# Binder Residues at the Interface with a Streptomycetaceae Acyl Carrier Protein

The target is an acyl carrier protein from Streptomycetaceae.

Target sequence: MTDSHSVLFTDLRAILVEELRFPAAQITPTAPVHDLEFDSLARMELSVALEHRLGICVLPETLHAVETLHDIITLVQVAMTPSAPPAGDPE

Starting binder sequence: MPPRVRRLLRRIITVLRRVIRYNKGGGRRYLMRLAYKAIFDEISEVFGDDDDDEAVKELLEAVKEEFADEEEFDAEAFEAYERDYFDFRASR

Computed backbone of the complex, before any changes:
């Protein structure tokens, strides 16, 4: 059975490379966000893409706190859990 | 306009166009306000302590001009974020 984090990371990688135009070589699960241009605009773009493609709400300010790309997967997985509150509730 | 500022302008226009397109399909108005906040947070990150207020003003006027005819773009709300940005810089 495929690890759910591995499947979600494939989706995240596709968003980061295809929509946000990050270099594919830099997108690994342990990549620190400090090594990427993961700035405020990139976080906003990712929030919109996650809502559009996955139907989940992950706010840019919640994304600001992450240290690695794996941390983003954790936020996404929490937001996709039916009985859990979304990561970073909208007001 | 310096190349750094022109690249930032292009990124801002791209973000706003994405939010506008998504909002027209789904009507999530809060995304536009989040986009305004993200834009000014990015300007703060890019320019930081630099004394580049004239370049920032030129950038912001270009954004408002680009979306002048766009109904989803709320220039009054955008300008409120602009005032807060410059008020904060004046207090530093």
């Amino acid at each position: 059975m495929t690890d759910s984090h591995s499947v979600l990371f494939t989706d995240l990688r596709a968003i980061l490379v295809e929509e946000l135009r990050f270099p594919a070589a830099q997108i690994t699960p342990t990549a620190p966000v400090h090594d990427l241009e993961f700035d405020s605009l990139a976080r906003m773009e990712l929030s919109v893409a996650l809502e559009h493609r996955l139907g989940i709400c992950v706010l840019p300010e919640t994304l600001h706190a992450v240290e690695t790309l794996h941390d983003i997967i954790t936020l996404v997985q929490v937001a996709m859990t039916p009985s859990a509150p979304p990561a970073g509730d909208p007001e | 306009m310096p190349p750094r500022v022109r690249r930032l302008l292009r990124r801002i226009i791209t973000v706003l166009r994405r939010v506008i397109r998504y909002n027209k399909g789904g009507g999530r108005r809060y995304l536009m306000r989040l986009a305004y906040k993200a834009i000014f947070d990015e300007i703060s990150e890019v320019f930081g302590d630099d004394d580049d207020d004239e370049a920032v003003k030129e950038l912001l006027e270009a954004v408002k001009e680009e979306f002048a005819d766009e109904e989803e773009f709320d220039a009054e709300a955008f300008e409120a974020y602009e005032r807060d940005y410059f008020d904060f810089r004046a207090s530093r």

The structures and the binding changes described here are alike the predictions of computational models, not experimental observations.

## p.Val19Tyr, p.Tyr22Asn and p.Ala38Thr

The first design changed two residues of the binder's helix 1 and one of helix 2. Val19 only grazed the target's Met44 and Val48, Tyr22 packed against target Glu51 and His52, and Ala38 lay on Met44. With all three swaps, the design was predicted to bind far worse than the parent, which was kept. No reliable placement of the binder was predicted, so there are no new contacts to compare. One possible factor is that threonine is bulkier and more polar than the alanine that met Met44.

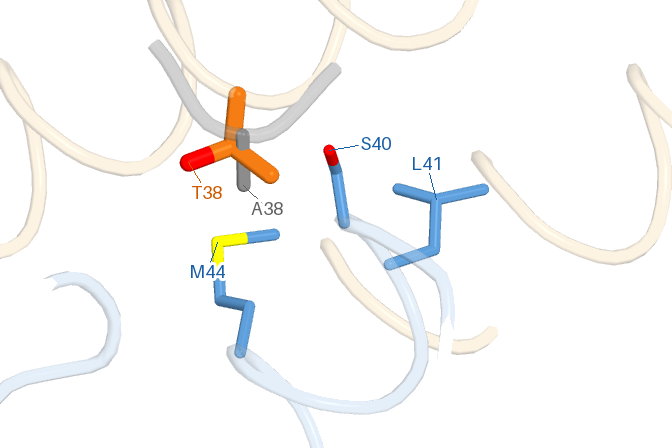
Close-up of p.Ala38Thr, with the old side chain in gray, the new one in orange and target residues Ser40, Leu41 and Met44 in blue. These views use one predicted model apiece and draw its polar contacts as dashes; the description keeps to bonds found in a majority of the models.

## p.Arg18Met, p.Leu34Phe and p.Ala38Arg

In helix 1, Arg18 packed on target Glu19, hydrogen-bonded to its backbone and formed a salt bridge with target Glu45. In helix 2, Leu34 and Ala38 both packed on Met44. Predicted binding was far weaker with these swaps, and the parent stayed in place. Again the binder could not be placed with confidence. Methionine carries no charge to pair with Glu45, which may have contributed, but the three swaps cannot be separated.

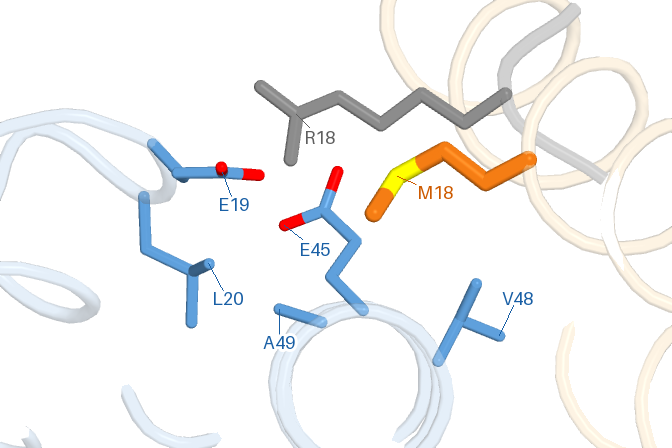
Close-up of p.Arg18Met, with target residues Glu19, Leu20, Glu45, Val48 and Ala49.

## p.Val15Tyr, p.Arg18Lys and p.Arg28Lys

Val15, in helix 1, packed on target Leu41 and Glu45. Arg18 made the Glu19 and Glu45 contacts described above, and Arg28, in the loop after helix 1, packed on target Glu51 and paired with its charge. This design was predicted to bind far worse, so the parent was unchanged. Yet Tyr15 kept its predecessor's contacts and added Met44, both lysines kept their salt bridges, and the binder's Tyr22 gained Val48. Lys18 did lose its contacts with Glu19, and Lys28 its packing. The contacts do not explain so large a drop.

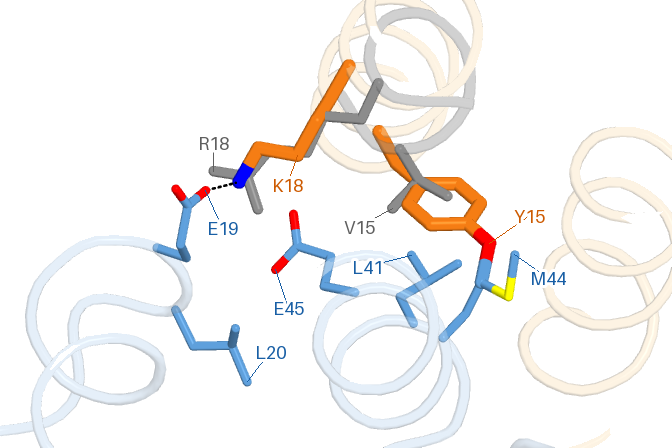
Close-up of p.Val15Tyr and p.Arg18Lys, with target residues Glu19, Leu20, Leu41, Met44 and Glu45.

## p.Arg11Lys, p.Arg18Pro and p.Tyr30Phe

Arg11, in helix 1, formed a salt bridge with target Asp39 and packed on Leu41. Arg18 held Glu19 and Glu45, while Tyr30, in helix 2, packed on target Pro90. The design was predicted to bind worse, and the parent was retained. Lys11 reproduced both of arginine's contacts. Pro18 merely brushed Val48, and Phe30 left Pro90 for slight touches on Cys57 and Leu59. Proline fits poorly within a helix, which may be part of the reason.

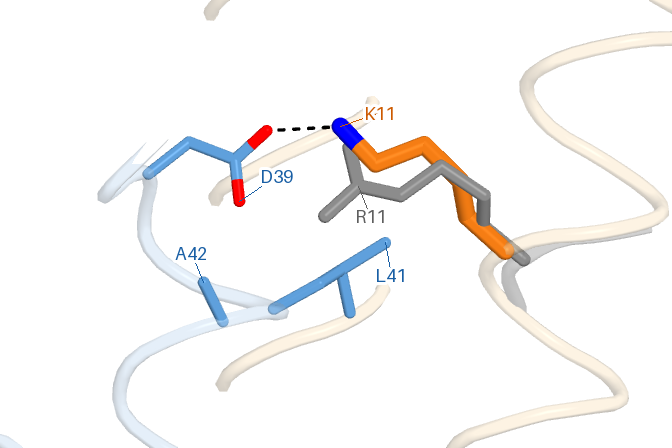
Close-up of p.Arg11Lys, with target residues Asp39, Leu41 and Ala42.

## p.Arg10Asp, p.Arg18Asn and p.Ile39Val

Arg10, in helix 1, had no steady contact with the target, and Ile39, in helix 2, only skimmed Leu41. Arg18 was the one well-engaged residue of the three. Predicted binding was about the same, and the parent was not replaced. Asp10 still had no steady contact and Val39 still skimmed Leu41. Asn18 lost the contacts with Glu19 and Glu45, keeping only a faint touch on Val48. Why that loss carried no visible penalty is not clear from the contacts.

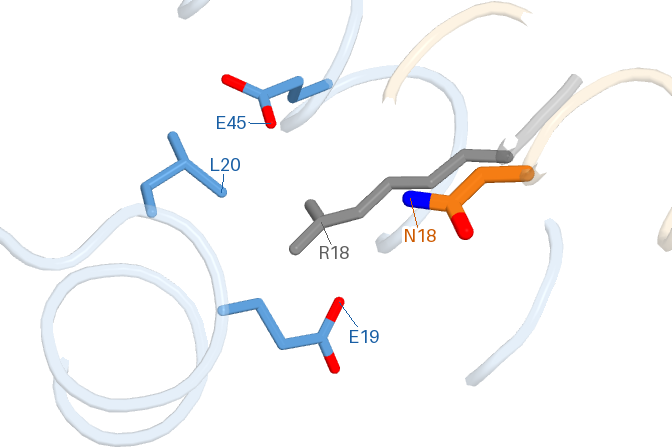
Close-up of p.Arg18Asn, with target residues Glu19, Leu20 and Glu45.

## p.Arg28Gln and p.Ala38Val

Arg28 packed on and paired with target Glu51; Ala38 packed on Met44. With both swapped, the design was predicted to bind worse than the parent, which was kept. Val38 actually touched more of the target, adding Ser40, Leu41 and Pro60, and the binder's Leu34 also reached Pro60. Gln28, however, made only marginal contact with Glu51. Glutamine is neutral and cannot form a salt bridge there, a possible reason for the loss.

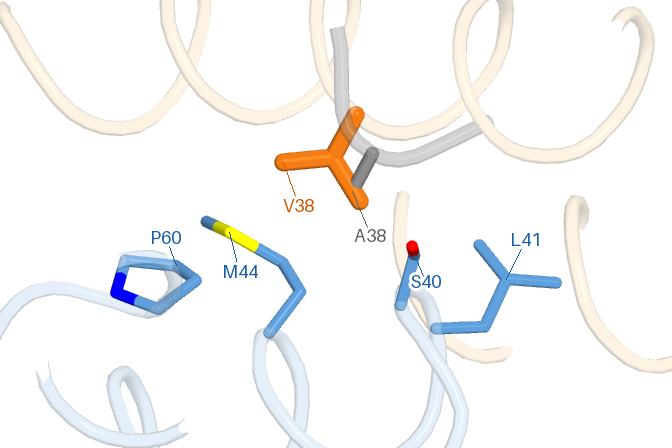
Close-up of p.Ala38Val, with target residues Ser40, Leu41, Met44 and Pro60.

## p.Val15Ile, p.Asp41Gly and p.Glu45Arg

Val15 packed on Leu41 and Glu45. In helix 2, Asp41 lightly touched target Ser40, while the binder's Glu45 hydrogen-bonded to Ser40 and formed a salt bridge with target Arg43. Predicted binding was weaker, and the parent remained. Ile15 exchanged Leu41 for Met44, and Gly41 still lightly touched Ser40. The binder's Ala38 backbone and Glu42 side chain now hydrogen-bonded to Ser40, though Glu42 lost its bond to that residue's backbone. Arg45 kept neither of glutamate's contacts and only neared Asp39; its positive charge would be expected to repel Arg43.

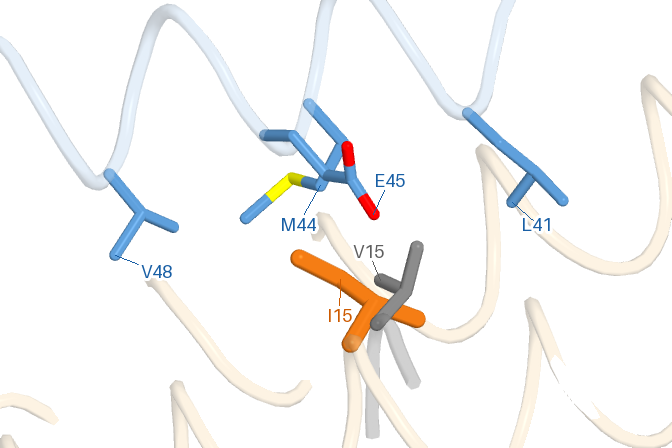
Close-up of p.Val15Ile, with target residues Leu41, Met44, Glu45 and Val48.

## p.Gly25Asp, p.Leu31Ile and p.Glu42Gln

Gly25, in helix 1, had no steady contact, and Leu31, in helix 2, just reached Met44 and Glu51. The binder's Glu42, also in helix 2, packed on Asp39 and Leu41 and bonded to the backbone of Ser40, but its negative charge sat close to that of Asp39. The design was predicted to bind better, and all three swaps were carried into a new parent. Gln42 kept those contacts and added hydrogen bonds to Asp39 and to the backbone of Leu41. Ile31 packed on Met44 and Val48, and Asp25 lightly touched His52. Removing the like charge beside Asp39 probably helped.

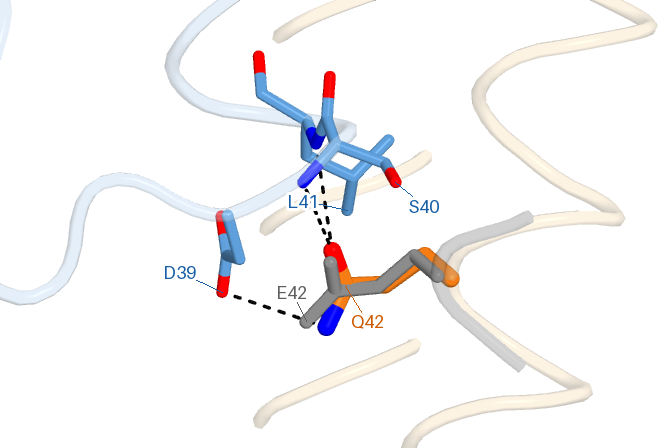
Close-up of p.Glu42Gln, with target residues Asp39, Ser40 and Leu41.

## p.Val19Thr and p.Tyr22Leu

Val19 still only grazed Met44 and Val48. In this parent Tyr22 packed on Val48, Glu51 and His52 and hydrogen-bonded to Glu51. The pair of swaps was predicted to bind better and became part of the parent. Leu22 preserved the packing but not the hydrogen bond, and Thr19 touched its surroundings as lightly as valine had. The binder's Val15 gained Met44, while Arg18 lost a salt bridge with Glu19. These mixed changes do not clearly account for the improvement.

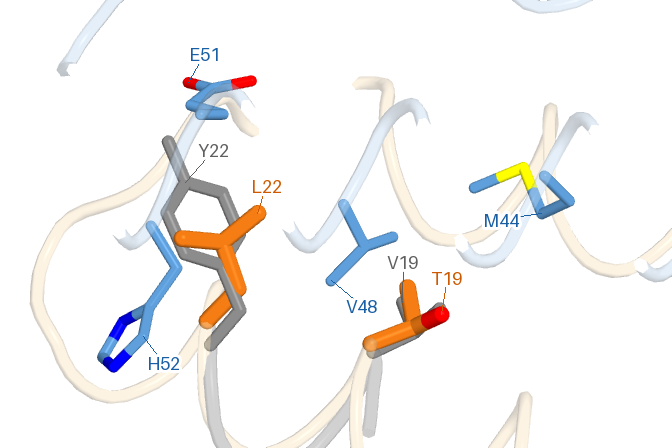
Close-up of p.Tyr22Leu and p.Val19Thr, with target residues Met44, Val48, Glu51 and His52.

## p.Thr19Phe and p.Arg28Met

Thr19 made only slight contact with Met44 and Val48, and Arg28 packed on Glu51. Predicted binding became far weaker, leaving the parent as it was. Phe19 packed firmly on Met44 and Val48, Met28 stayed on Glu51, and the binder's Tyr30 gained a hydrogen bond to Glu51. In exchange, Leu22 lost Val48 and Glu51, and Ile31 lost Met44. The large aromatic ring at position 19 may have displaced its neighbors.

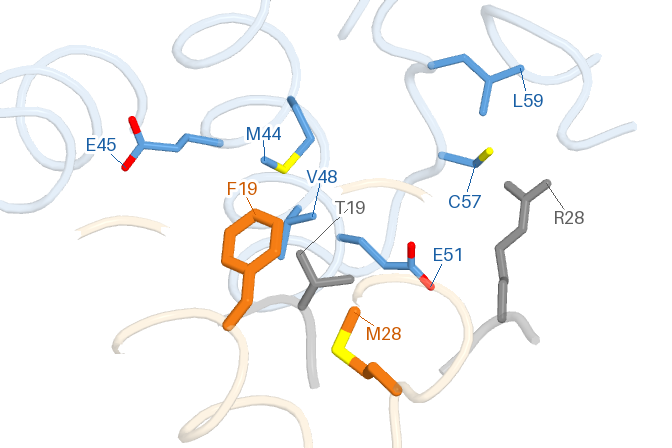
Close-up of p.Thr19Phe and p.Arg28Met, with target residues Met44, Glu45, Val48, Glu51, Cys57 and Leu59.

## p.Leu22Lys and p.Arg28Tyr

Leu22 packed on Val48, Glu51 and His52, and Arg28 on Glu51. The design was predicted to bind about as well as the parent, which was kept. Lys22 formed a salt bridge with Glu19, and Tyr28 packed on Val48 and His52. Elsewhere in the binder, Lys37 paired with target Glu61 and Ala38 reached Leu41, but Val15 and Ile31 lost Met44, and Arg18 lost its bond to the Glu19 backbone. The new charge pairs may have offset the lost contacts.

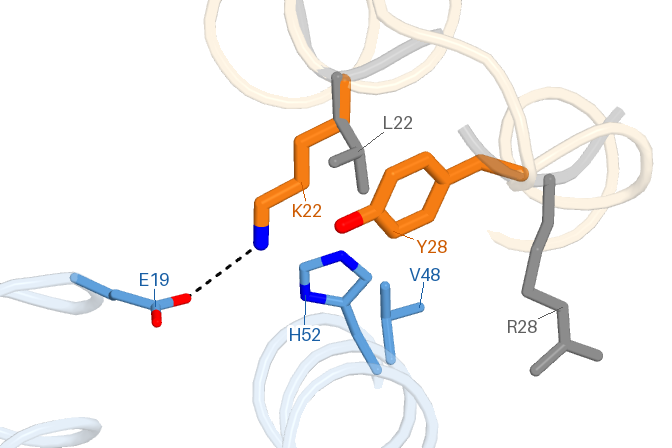
Close-up of p.Leu22Lys and p.Arg28Tyr, with the old binder laid onto the new pose and target residues Glu19, Val48 and His52.

## p.Leu8Val, p.Ile31Phe and p.Ala35Glu

Leu8, in helix 1, barely met Leu41; Ile31 and Ala35, both in helix 2, packed on Met44. The combination was predicted to bind far worse, and the parent was untouched. The model gave no trustworthy placement. A charged glutamate is a poor match for nonpolar Met44, a plausible but unisolated cause.

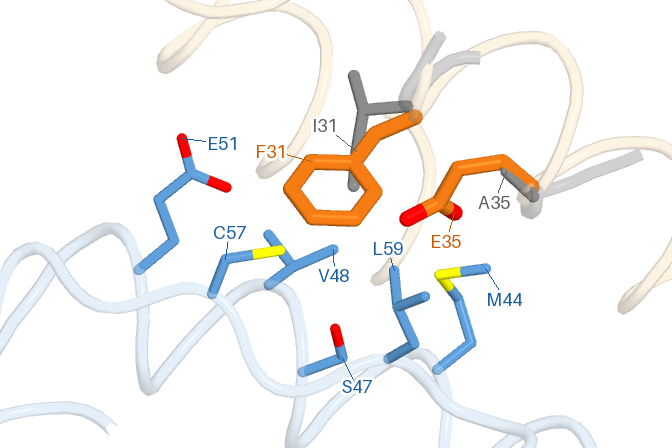
Close-up of p.Ile31Phe and p.Ala35Glu, with target residues Met44, Ser47, Val48, Glu51, Cys57 and Leu59.

## p.Val15Thr, p.Arg18Thr and p.Asp25Trp

Val15 packed on Leu41, Met44 and Glu45, Arg18 held Glu19 and Glu45, and Asp25 lightly touched His52. This design was predicted to bind worse, so the parent stood. Thr15 retained the packing and hydrogen-bonded to Glu45 through both backbone and side chain. Thr18 hydrogen-bonded to Glu45 but lost the salt bridge and Glu19, and Trp25 found only slight contact with Glu51 and His52. The contacts do not settle which swap was costly.

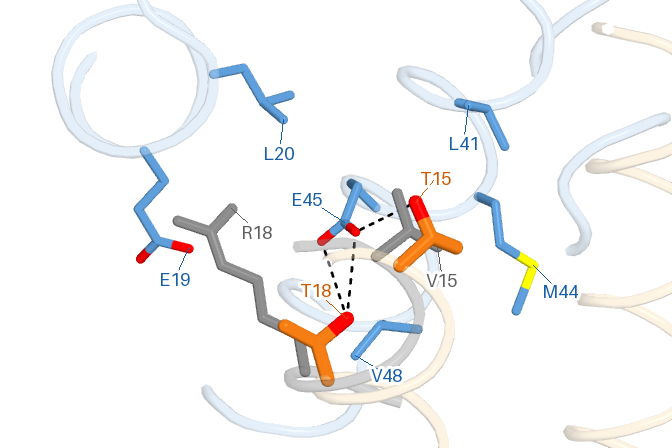
Close-up of p.Val15Thr and p.Arg18Thr, with target residues Glu19, Leu20, Leu41, Met44, Glu45 and Val48.

## p.Arg11Leu, p.Ala35Leu and p.Gln42Lys

Arg11 paired with Asp39 and packed on Leu41, Ala35 packed on Met44, and Gln42 hydrogen-bonded to Asp39 and the backbones of Ser40 and Leu41 while packing on Asp39 and Leu41. Predicted binding was far weaker with all three replaced, and the parent was kept. The binder's position could not be predicted reliably. Leucine cannot pair with Asp39 as arginine did, which may have mattered.

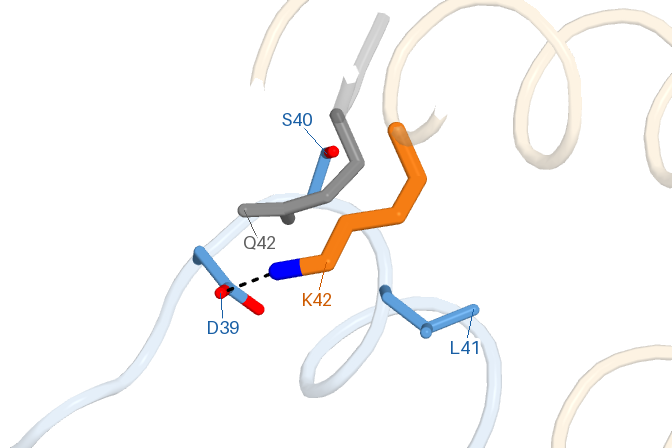
Close-up of p.Gln42Lys, with target residues Asp39, Ser40 and Leu41.

## p.Arg11Trp, p.Thr19Trp and p.Asp25Thr

Arg11 again supplied the Asp39 salt bridge and Leu41 packing, whereas Thr19 and Asp25 made only light contacts, with Met44 and Val48 and with His52 respectively. The design was predicted to bind far worse, and the parent did not change. No dependable pose emerged. Tryptophan's bulk at position 19 may have been hard to accommodate.

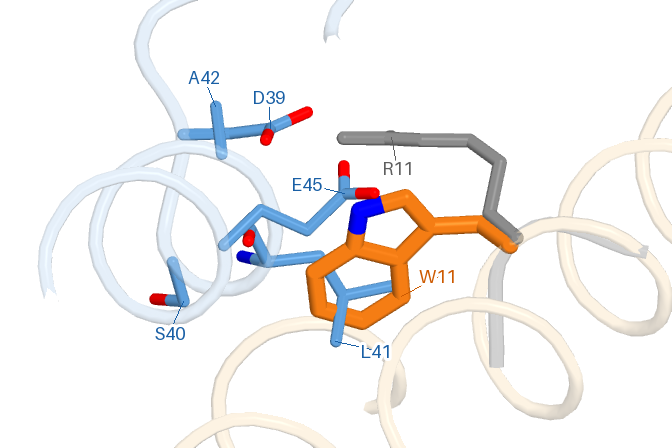
Close-up of p.Arg11Trp, with the variant laid onto the earlier design's pose and target residues Asp39, Ser40, Leu41, Ala42 and Glu45.

## p.Arg18Lys, p.Ile31Tyr and p.Ala77Leu

Arg18 packed on Glu19, bonded to its backbone and paired with Glu45. Ile31 packed on Met44, and Ala77, in helix 4, had no steady contact. The design was predicted to bind better, and its swaps were adopted. Lys18 kept the backbone bond and the Glu45 salt bridge, added one with Glu19, and packed on Glu45 instead. Tyr31 left Met44 to pack on and hydrogen-bond to Glu51; Leu77 remained without steady contact. The binder's Arg11 also paired with Glu37, while its Glu45 lost Arg43. Tyrosine's polar hydroxyl, absent from isoleucine, probably suited Glu51.

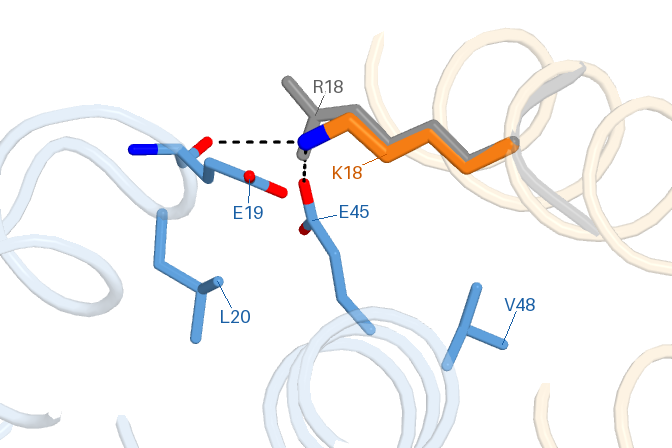
Close-up of p.Arg18Lys, with target residues Glu19, Leu20, Glu45 and Val48.

## The resulting design

This last design was the best overall, predicted to bind far better than the starting one. It carries p.Arg18Lys, p.Val19Thr, p.Tyr22Leu, p.Gly25Asp, p.Leu31Tyr, p.Glu42Gln and p.Ala77Leu.

Final binder sequence: MPPRVRRLLRRIITVLRKTIRLNKDGGRRYYMRLAYKAIFDQISEVFGDDDDDEAVKELLEAVKEEFADEEEFDAELFEAYERDYFDFRASR

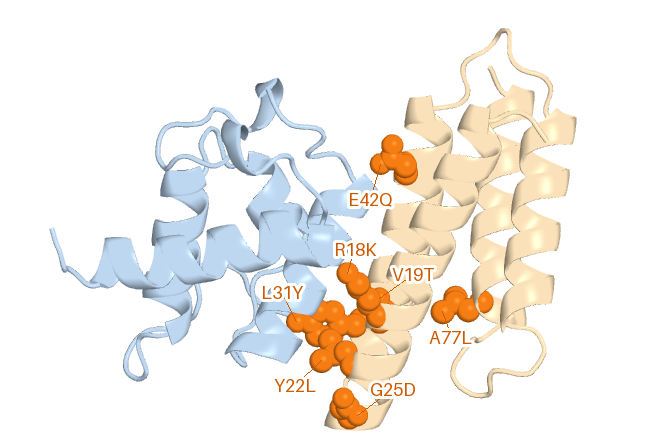
The whole final complex, with the target in pale blue, the binder in pale orange and the side chains that differ from the start as orange spheres.

## What this target wants from a binder

The predictions favor a basic face on helix 1 against the target's acidic residues. Arg7 and Arg11 pair with Glu37, and Arg11 also with Asp39; lysine at 11 kept the Asp39 pairing, though within a weaker design. At position 18, lysine served well in the final design but not in an earlier combination, and asparagine was tolerated, so the charge there looks useful rather than essential.

Around Met44, the predictions favor modest nonpolar side chains: valine at 15, leucine at 34, and alanine at 35 and 38. No replacement tried at these positions improved a design, though each came with other swaps. Position 19 is best kept small, since every design with an aromatic residue there fared far worse. Leucine at 22 suits Val48, Glu51 and His52, although lysine was part of a design that matched its parent.

Near Glu51, tyrosine at 31 and arginine at 28 are favored. Beside Asp39, position 42 favors neutral, hydrogen-bonding glutamine over glutamate. What to avoid, then, is negative charge near Asp39, bulk at position 19, and charged or larger side chains at 35 and 38, with the caution that most of these lessons come from swaps made together.